A phenylalanine sits on a loop of chloramphenicol acetyltransferase from Mesorhizobium, in a site that mixes hydrophobic side chains with acidic ones. Here we compare variants of an 80-residue minibinder at that site. Nothing was measured at the bench: all structures and effects are computed predictions.

Target sequence: MSGFDPKNSYTPITAPPKPWGDIEVFYASLTQESFDQQPLVDLIRHIRSAYAEGRFYAFTSMHTLVISVNNPIEFNRENLRVDYLPDDREWEFTYFSKPFKAAEFSRRYPAPLGIEKFDNFVRMIGW

Starting binder: MEQDIKNFASALSVVKDDKDEKIIREQIEKAGGDIELMFKLLSKVVKEALKGIPKSMRRKRHFLKGAFALFKKNVRKAEQ

Modelled complex:
């Protein structure tokens, strides 16, 4: 954590994580309102089955899934923001690696690749 | 319901760059407590807003559609 001086009173903007089961229900509920988020439901089910409990924490910001390895989740720390855009049938992954910096990358993927690209992301950054 | 109206109005205003809370409240009053009629009337408001947004503006269209879906979900939950 280069450049940060604790004496200057940094107060992180945080959110408590939501249970993954509640997040799964949330996106299923949006799908029932003619806003197809089934690919996010599928991704969440994959995360719940493929990774150990407590490895990832998440919450929702409006309809965006925010995933972090930190608990509580800090909005200005390392996180991955995941959107599924049903009109385009595409994913949008946006990764923030450092506090107070622009996104390290933002990438779009076709609908079938969400799970694969999430797993690749985890491997790539060492989560 | 009141926060849900404000959240939806905020999303609509960002997309249209106008404050549309008054328009939303007028449609809700017109529905007179009929939730399904309310959703139909508000769906027309969303459709008109989307006509003014080019399809290339993917995030704006996505944001508005998602905000309306969230509004409906929350209103239905409050009805329970």
């Amino acid at each position: 954590m280069s450049g940060f001086d604790p004496k200057n009173s940094y107060t992180p903007i945080t959110a408590p994580p939501k249970p993954w089961g509640d997040i799964e229900v949330f996106y299923a509920s949006l799908t029932q309102e003619s806003f197809d988020q089934q690919p996010l439901v599928d991704l969440i089910r994959h995360i719940r089955s493929a990774y150990a409990e407590g490895r990832f924490y998440a919450f929702t910001s409006m309809h965006t899934l925010v995933i972090s390895v930190n608990n509580p989740i800090e909005f200005n720390r390392e996180n991955l923001r995941v959107d599924y855009l049903p009109d385009d049938r595409e994913w949008e992954f946006t990764y923030f690696s450092k506090p107070f910096k622009a996104a390290e990358f933002s990438r779009r993927y076709p609908a079938p690749l969400g799970i694969e690209k999430f797993d690749n992301f985890v491997r790539m950054i060492g989560w | 319901m009141e926060q849900d109206i404000k959240n939806f109005a905020s999303a609509l205003s960002v997309v249209k760059d106008d404050k549309d809370e008054k328009i939303i409240r007028e449609q809700i009053e017109k529905a007179g407590g009929d939730i399904e009629l309310m959703f139909k009337l508000l769906s027309k408001v969303v459709k008109e807003a989307l006509k003014g947004i080019p399809k290339s503006m993917r995030r704006k269209r996505h944001f508005l559609k998602g905000a309306f879906a969230l509004f409906k979900k929350n209103v239905r939950k409050a009805e329970q």

That phenylalanine is the target's F35, and the binder faces it with its fourth helix. Each round makes substitutions in the parent sequence, the best binder so far.

Round 1 combines R58→P and F63→Y, and the predicted effect is negative. R58 forms salt bridges with the target's D88 and E90, which proline cannot replace, and proline may also strain the helix. Tyrosine only grazes target M62, where the phenylalanine rested. Either substitution could be responsible.

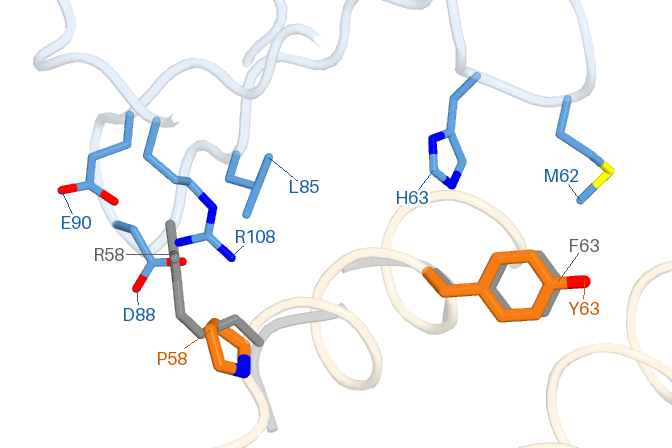
R58→P and F63→Y near target M62, D88 and E90, with old side chains in gray, new ones in orange and target residues in blue. Each close-up shows one of several predicted models, with close polar atoms joined by dashes; a bond that most other predictions lack is treated as absent in the text.

Round 2 pairs R58→Q with A69→V, to a strongly negative predicted effect. Glutamine removes the charge that paired with target D88 and E90, while valine adds bulk where alanine meets target F35. The binder can no longer be placed reliably, so there are no new contacts to interpret.

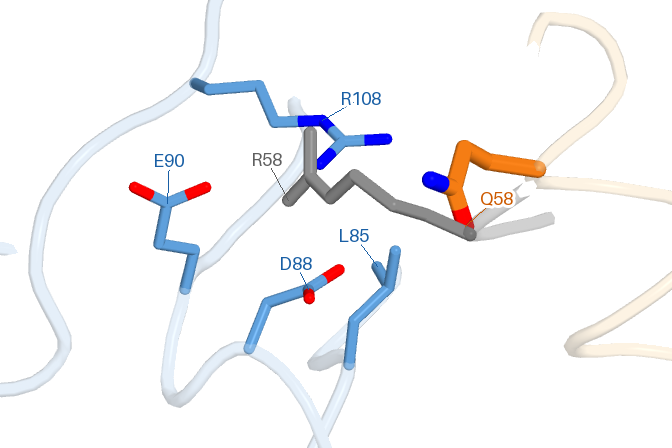
R58→Q beside target L85, D88, E90 and R108.

For A67→H in round 3, the predicted effect is negative. Histidine leans on target M62, which alanine hardly reached, but the binder's F63 loses its own contact there. The two rings may be competing for one methionine.

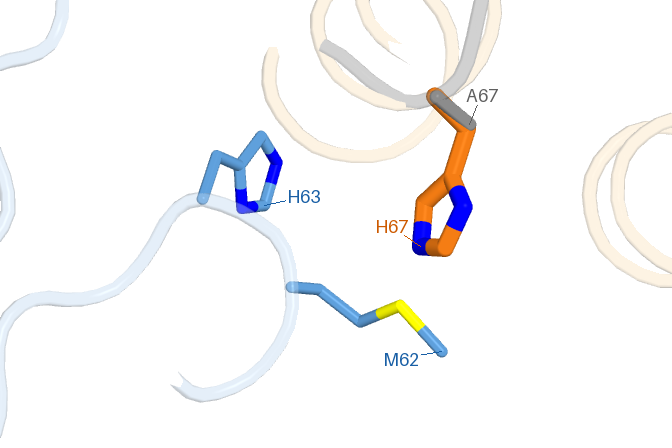
A67→H with target M62 and H63.

Round 4 tries A69→K, and the predicted effect is strongly negative. Alanine fits against target F35, whereas the lysine variant has no dependable docked position. Together with the valine variant, this suggests that position 69 has little spare room.

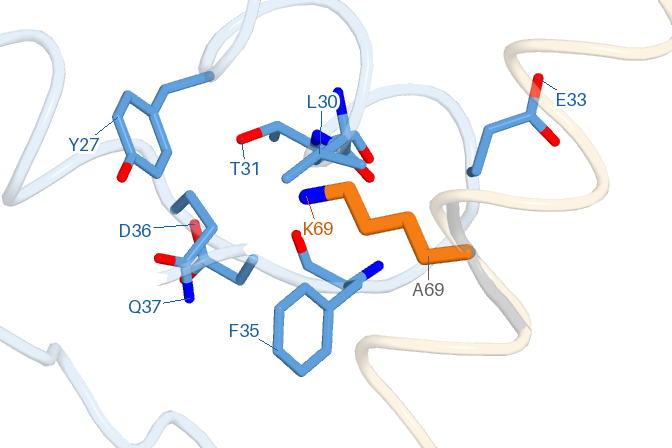
A69→K, overlaid on the parent's pose, among target L30, E33, F35 and their neighbors.

K65→Y, in round 5, also has a strongly negative predicted effect. Lysine does two jobs, lying along target F35 and forming a salt bridge with target D87. Tyrosine cannot supply the charge, a plausible cost, although the variant's placement is too uncertain to show what happens.

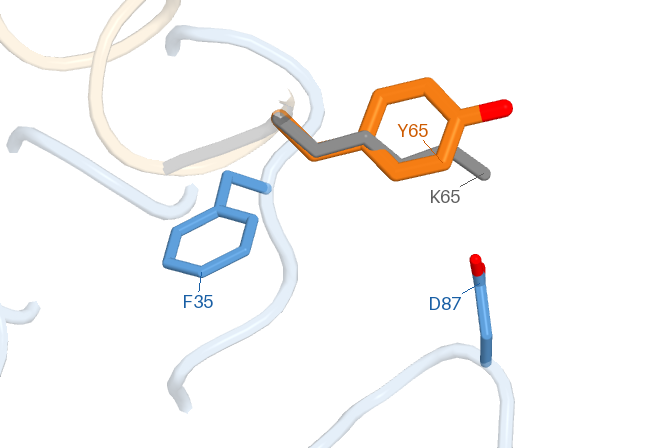
K65→Y next to target F35 and D87.

Round 6 makes F63→Q, and the predicted effect is neutral. Glutamine gives up the packing on target M62 and just brushes target H63, while the binder's K73 picks up target L30. The aromatic ring appears dispensable, but the parent sequence stays as it is.

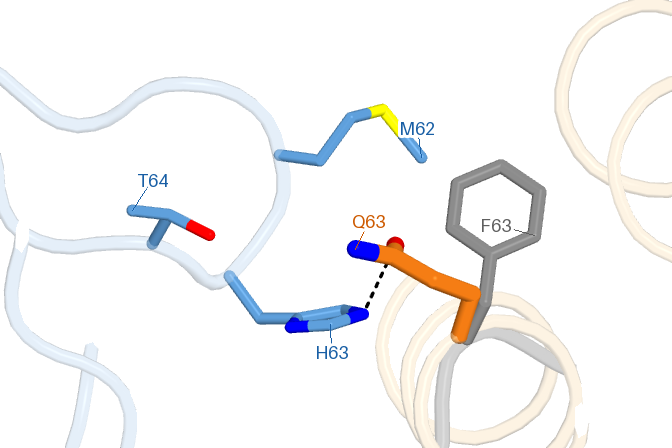
F63→Q near target M62, H63 and T64.

With F63→N in round 7, the predicted effect is positive. Asparagine likewise leaves target M62 and only skims target H63, but now N7, on the binder's first helix, settles against M62. A side chain shorter than phenylalanine or glutamine may let that helix approach. N63 joins the parent sequence.

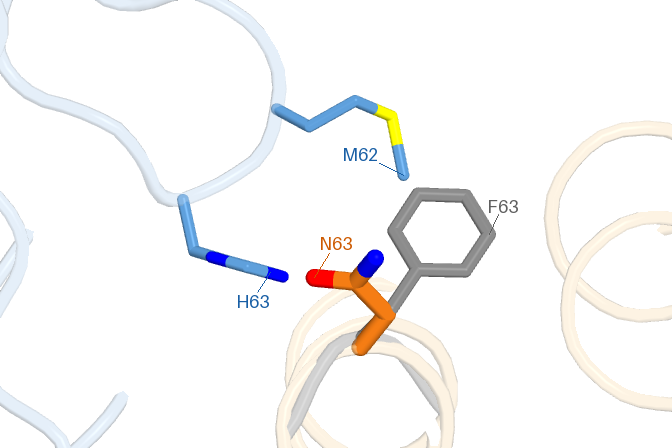
F63→N near target M62 and H63.

Round 8 brings K73→V, with a positive predicted effect. Lysine lay against the target's F26, S29 and L30, and valine meets S29, L30 and E33. The binder's K72 gains a salt bridge to target E33, though its L70 loses target L30. A compact, nonpolar side chain probably suits this partly hydrophobic helix better than a long, charged one. V73 is kept.

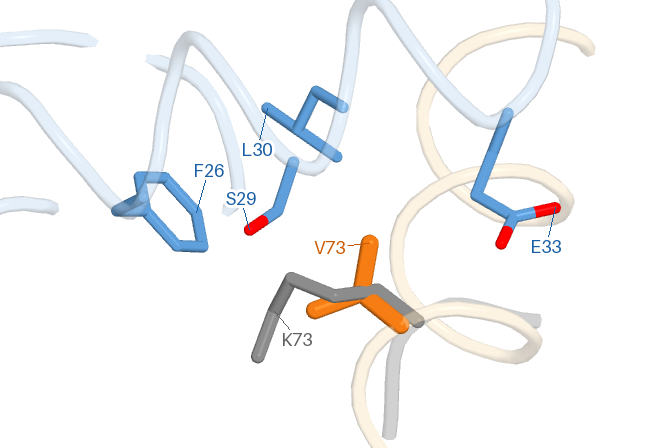
K73→V against target F26, S29, L30 and E33.

The predicted effect of K72→E in round 9 is strongly negative. Lysine makes both a salt bridge to target E33 and a hydrogen bond to its backbone. Glutamate still touches E33 but loses both interactions and puts two negative charges together, where they likely repel.

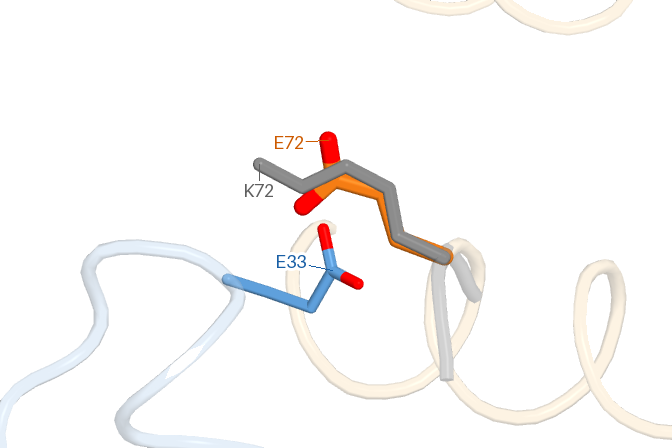
K72→E beside target E33.

Round 10 tests K72→Y, and again the predicted effect is strongly negative. Tyrosine rests on target Q32 instead of E33. The binder's R76 also loses its salt bridge to E33, and its H62 parts from target H63. Since an uncharged replacement fares badly too, the lysine's attraction to E33 seems valuable in itself.

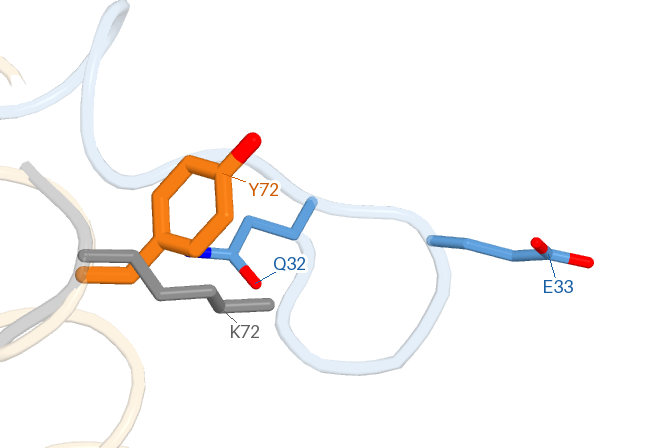
K72→Y with target Q32 and E33.

In round 11, G66→F has an essentially neutral predicted effect. Glycine scarcely reaches the target, while phenylalanine contacts its F26, L30, F35, M62 and H63. However, the binder's L70 loses F26 and M62, and its N7 loses M62. The ring seems largely to take over surface that was already covered, and it is not retained.

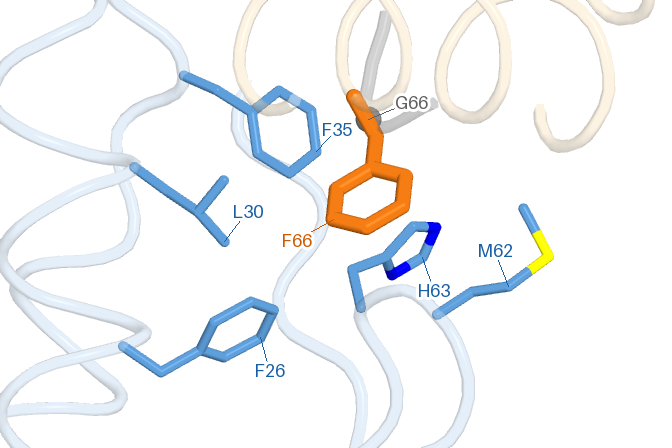
G66→F among target F26, L30, F35, M62 and H63.

Round 12 couples D20→A with L70→V, and the predicted effect is positive. Leucine touched the target's F26 and M62; the smaller valine keeps both and adds L30 and H63. The binder's V73 now reaches target F26 too. Position 20, on the second helix, has no stable target contact before or after. A closer fit around valine is a tempting explanation, but neither substitution is tested alone. Both carry forward.

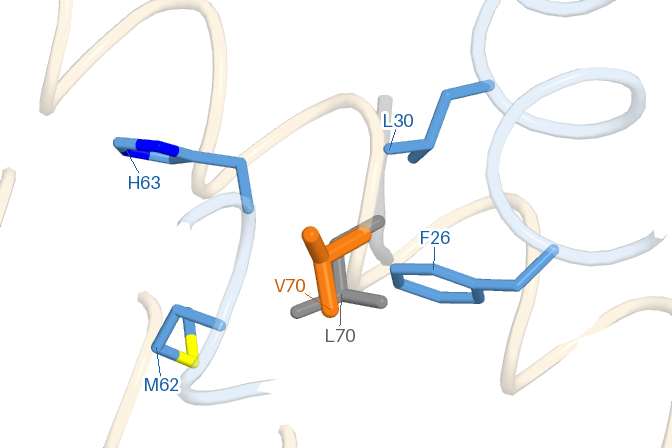
L70→V against target F26, L30, M62 and H63.

V73→N and R76→Y come together in round 13, with a strongly negative predicted effect. Polar asparagine makes only glancing contact with target F26, S29 and L30, where valine sat closely, and the binder's V70 loses F26. Tyrosine stays against target E33 but lacks arginine's salt bridge. Lost packing and lost charge may both contribute.

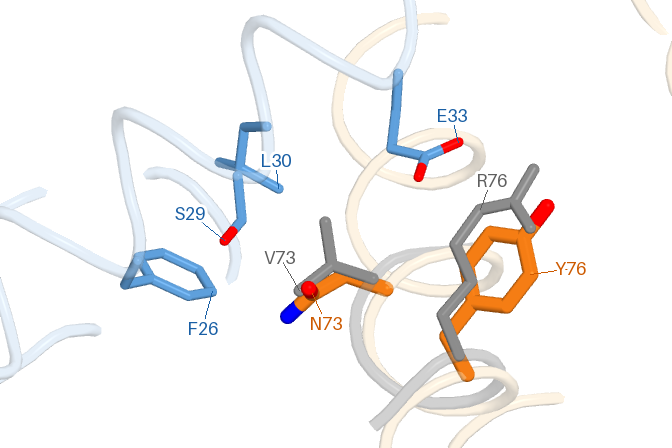
V73→N and R76→Y along target F26, S29, L30 and E33.

Round 14 introduces H62→Y, whose predicted effect is roughly neutral. Histidine sits against the target's F35, H63 and L85. Tyrosine keeps these, extends to D83, Y84 and P86, and hydrogen bonds to H63 and D83. The contacts do not explain why this brings no gain, and H62 stays.

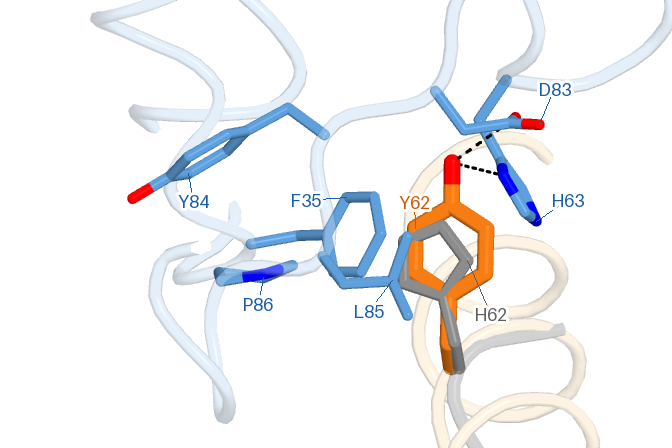
H62→Y with target F35, H63 and D83 through P86.

For H62→I with K65→I in round 15, the predicted effect is negative. Both isoleucines touch target F35, but position 62 loses target H63 and position 65 loses its salt bridge to target D87. Farther off, the binder's R58 lets go of target E90. Hydrophobic contact apparently does not make up for the polar interactions this pair gives up.

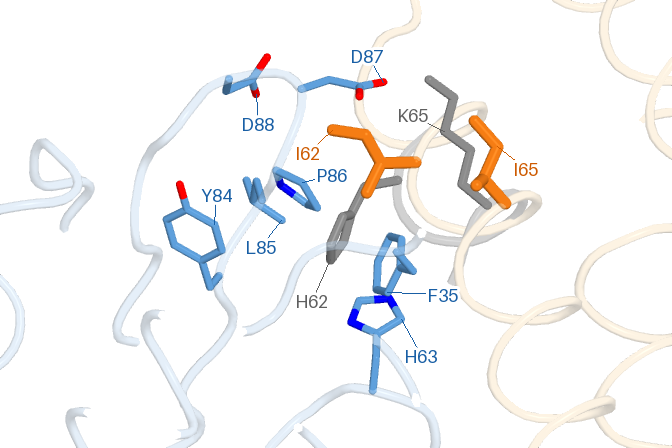
H62→I and K65→I near target F35, H63, L85 and D87.

Round 16 makes H62→D and G66→K, and the predicted effect is strongly negative. Aspartate drops histidine's contacts with target F35 and H63 and, despite a hydrogen bond to the backbone of target D87, sits close to the negative charges of D87 and D88. Lysine, replacing glycine, forms a salt bridge with target D83, but the binder's R59 loses that same partner and its V70 loses target M62. Repulsion and crowding are both plausible, and cannot be separated here.

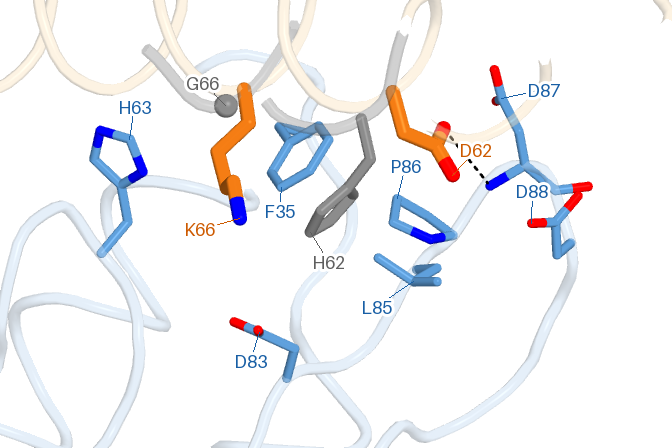
H62→D and G66→K near target F35, H63, D83, D87 and D88.

The best design is the parent sequence from round 12, which carries D20→A, F63→N, L70→V and K73→V. It ranks far above the start, and its interface is predicted with confidence.

Final binder: MEQDIKNFASALSVVKDDKAEKIIREQIEKAGGDIELMFKLLSKVVKEALKGIPKSMRRKRHNLKGAFAVFKVNVRKAEQ

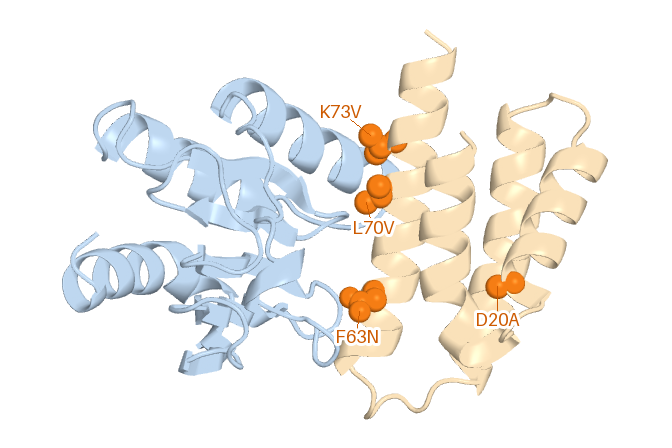
The whole final complex, with the target in pale blue, the binder in pale orange and side chains that differ from the start as orange spheres.

Against this target, the predictions favor a helix that combines positive charges with compact nonpolar side chains. At one end, the binder's R58 pairs with target D88 and E90, R59 with D83 and E92, and K65 with D87. At the other, the binder's K72 and R76 both engage target E33. For the hydrophobic surface, they favor alanine at binder position 69 against target F35, and valines at 70 and 73 against target F26 and L30, though the evidence for V70 is shared with D20→A. Binder position 62 accepts histidine or tyrosine, and 63 does best with asparagine, which hydrogen bonds to target H63 in the final model.

The predictions argue against enlarging binder positions 67 and 69, removing the lysines at 65 and 72, and placing acids beside the target's own. They also give no reason to add a large ring simply because it touches more of the target.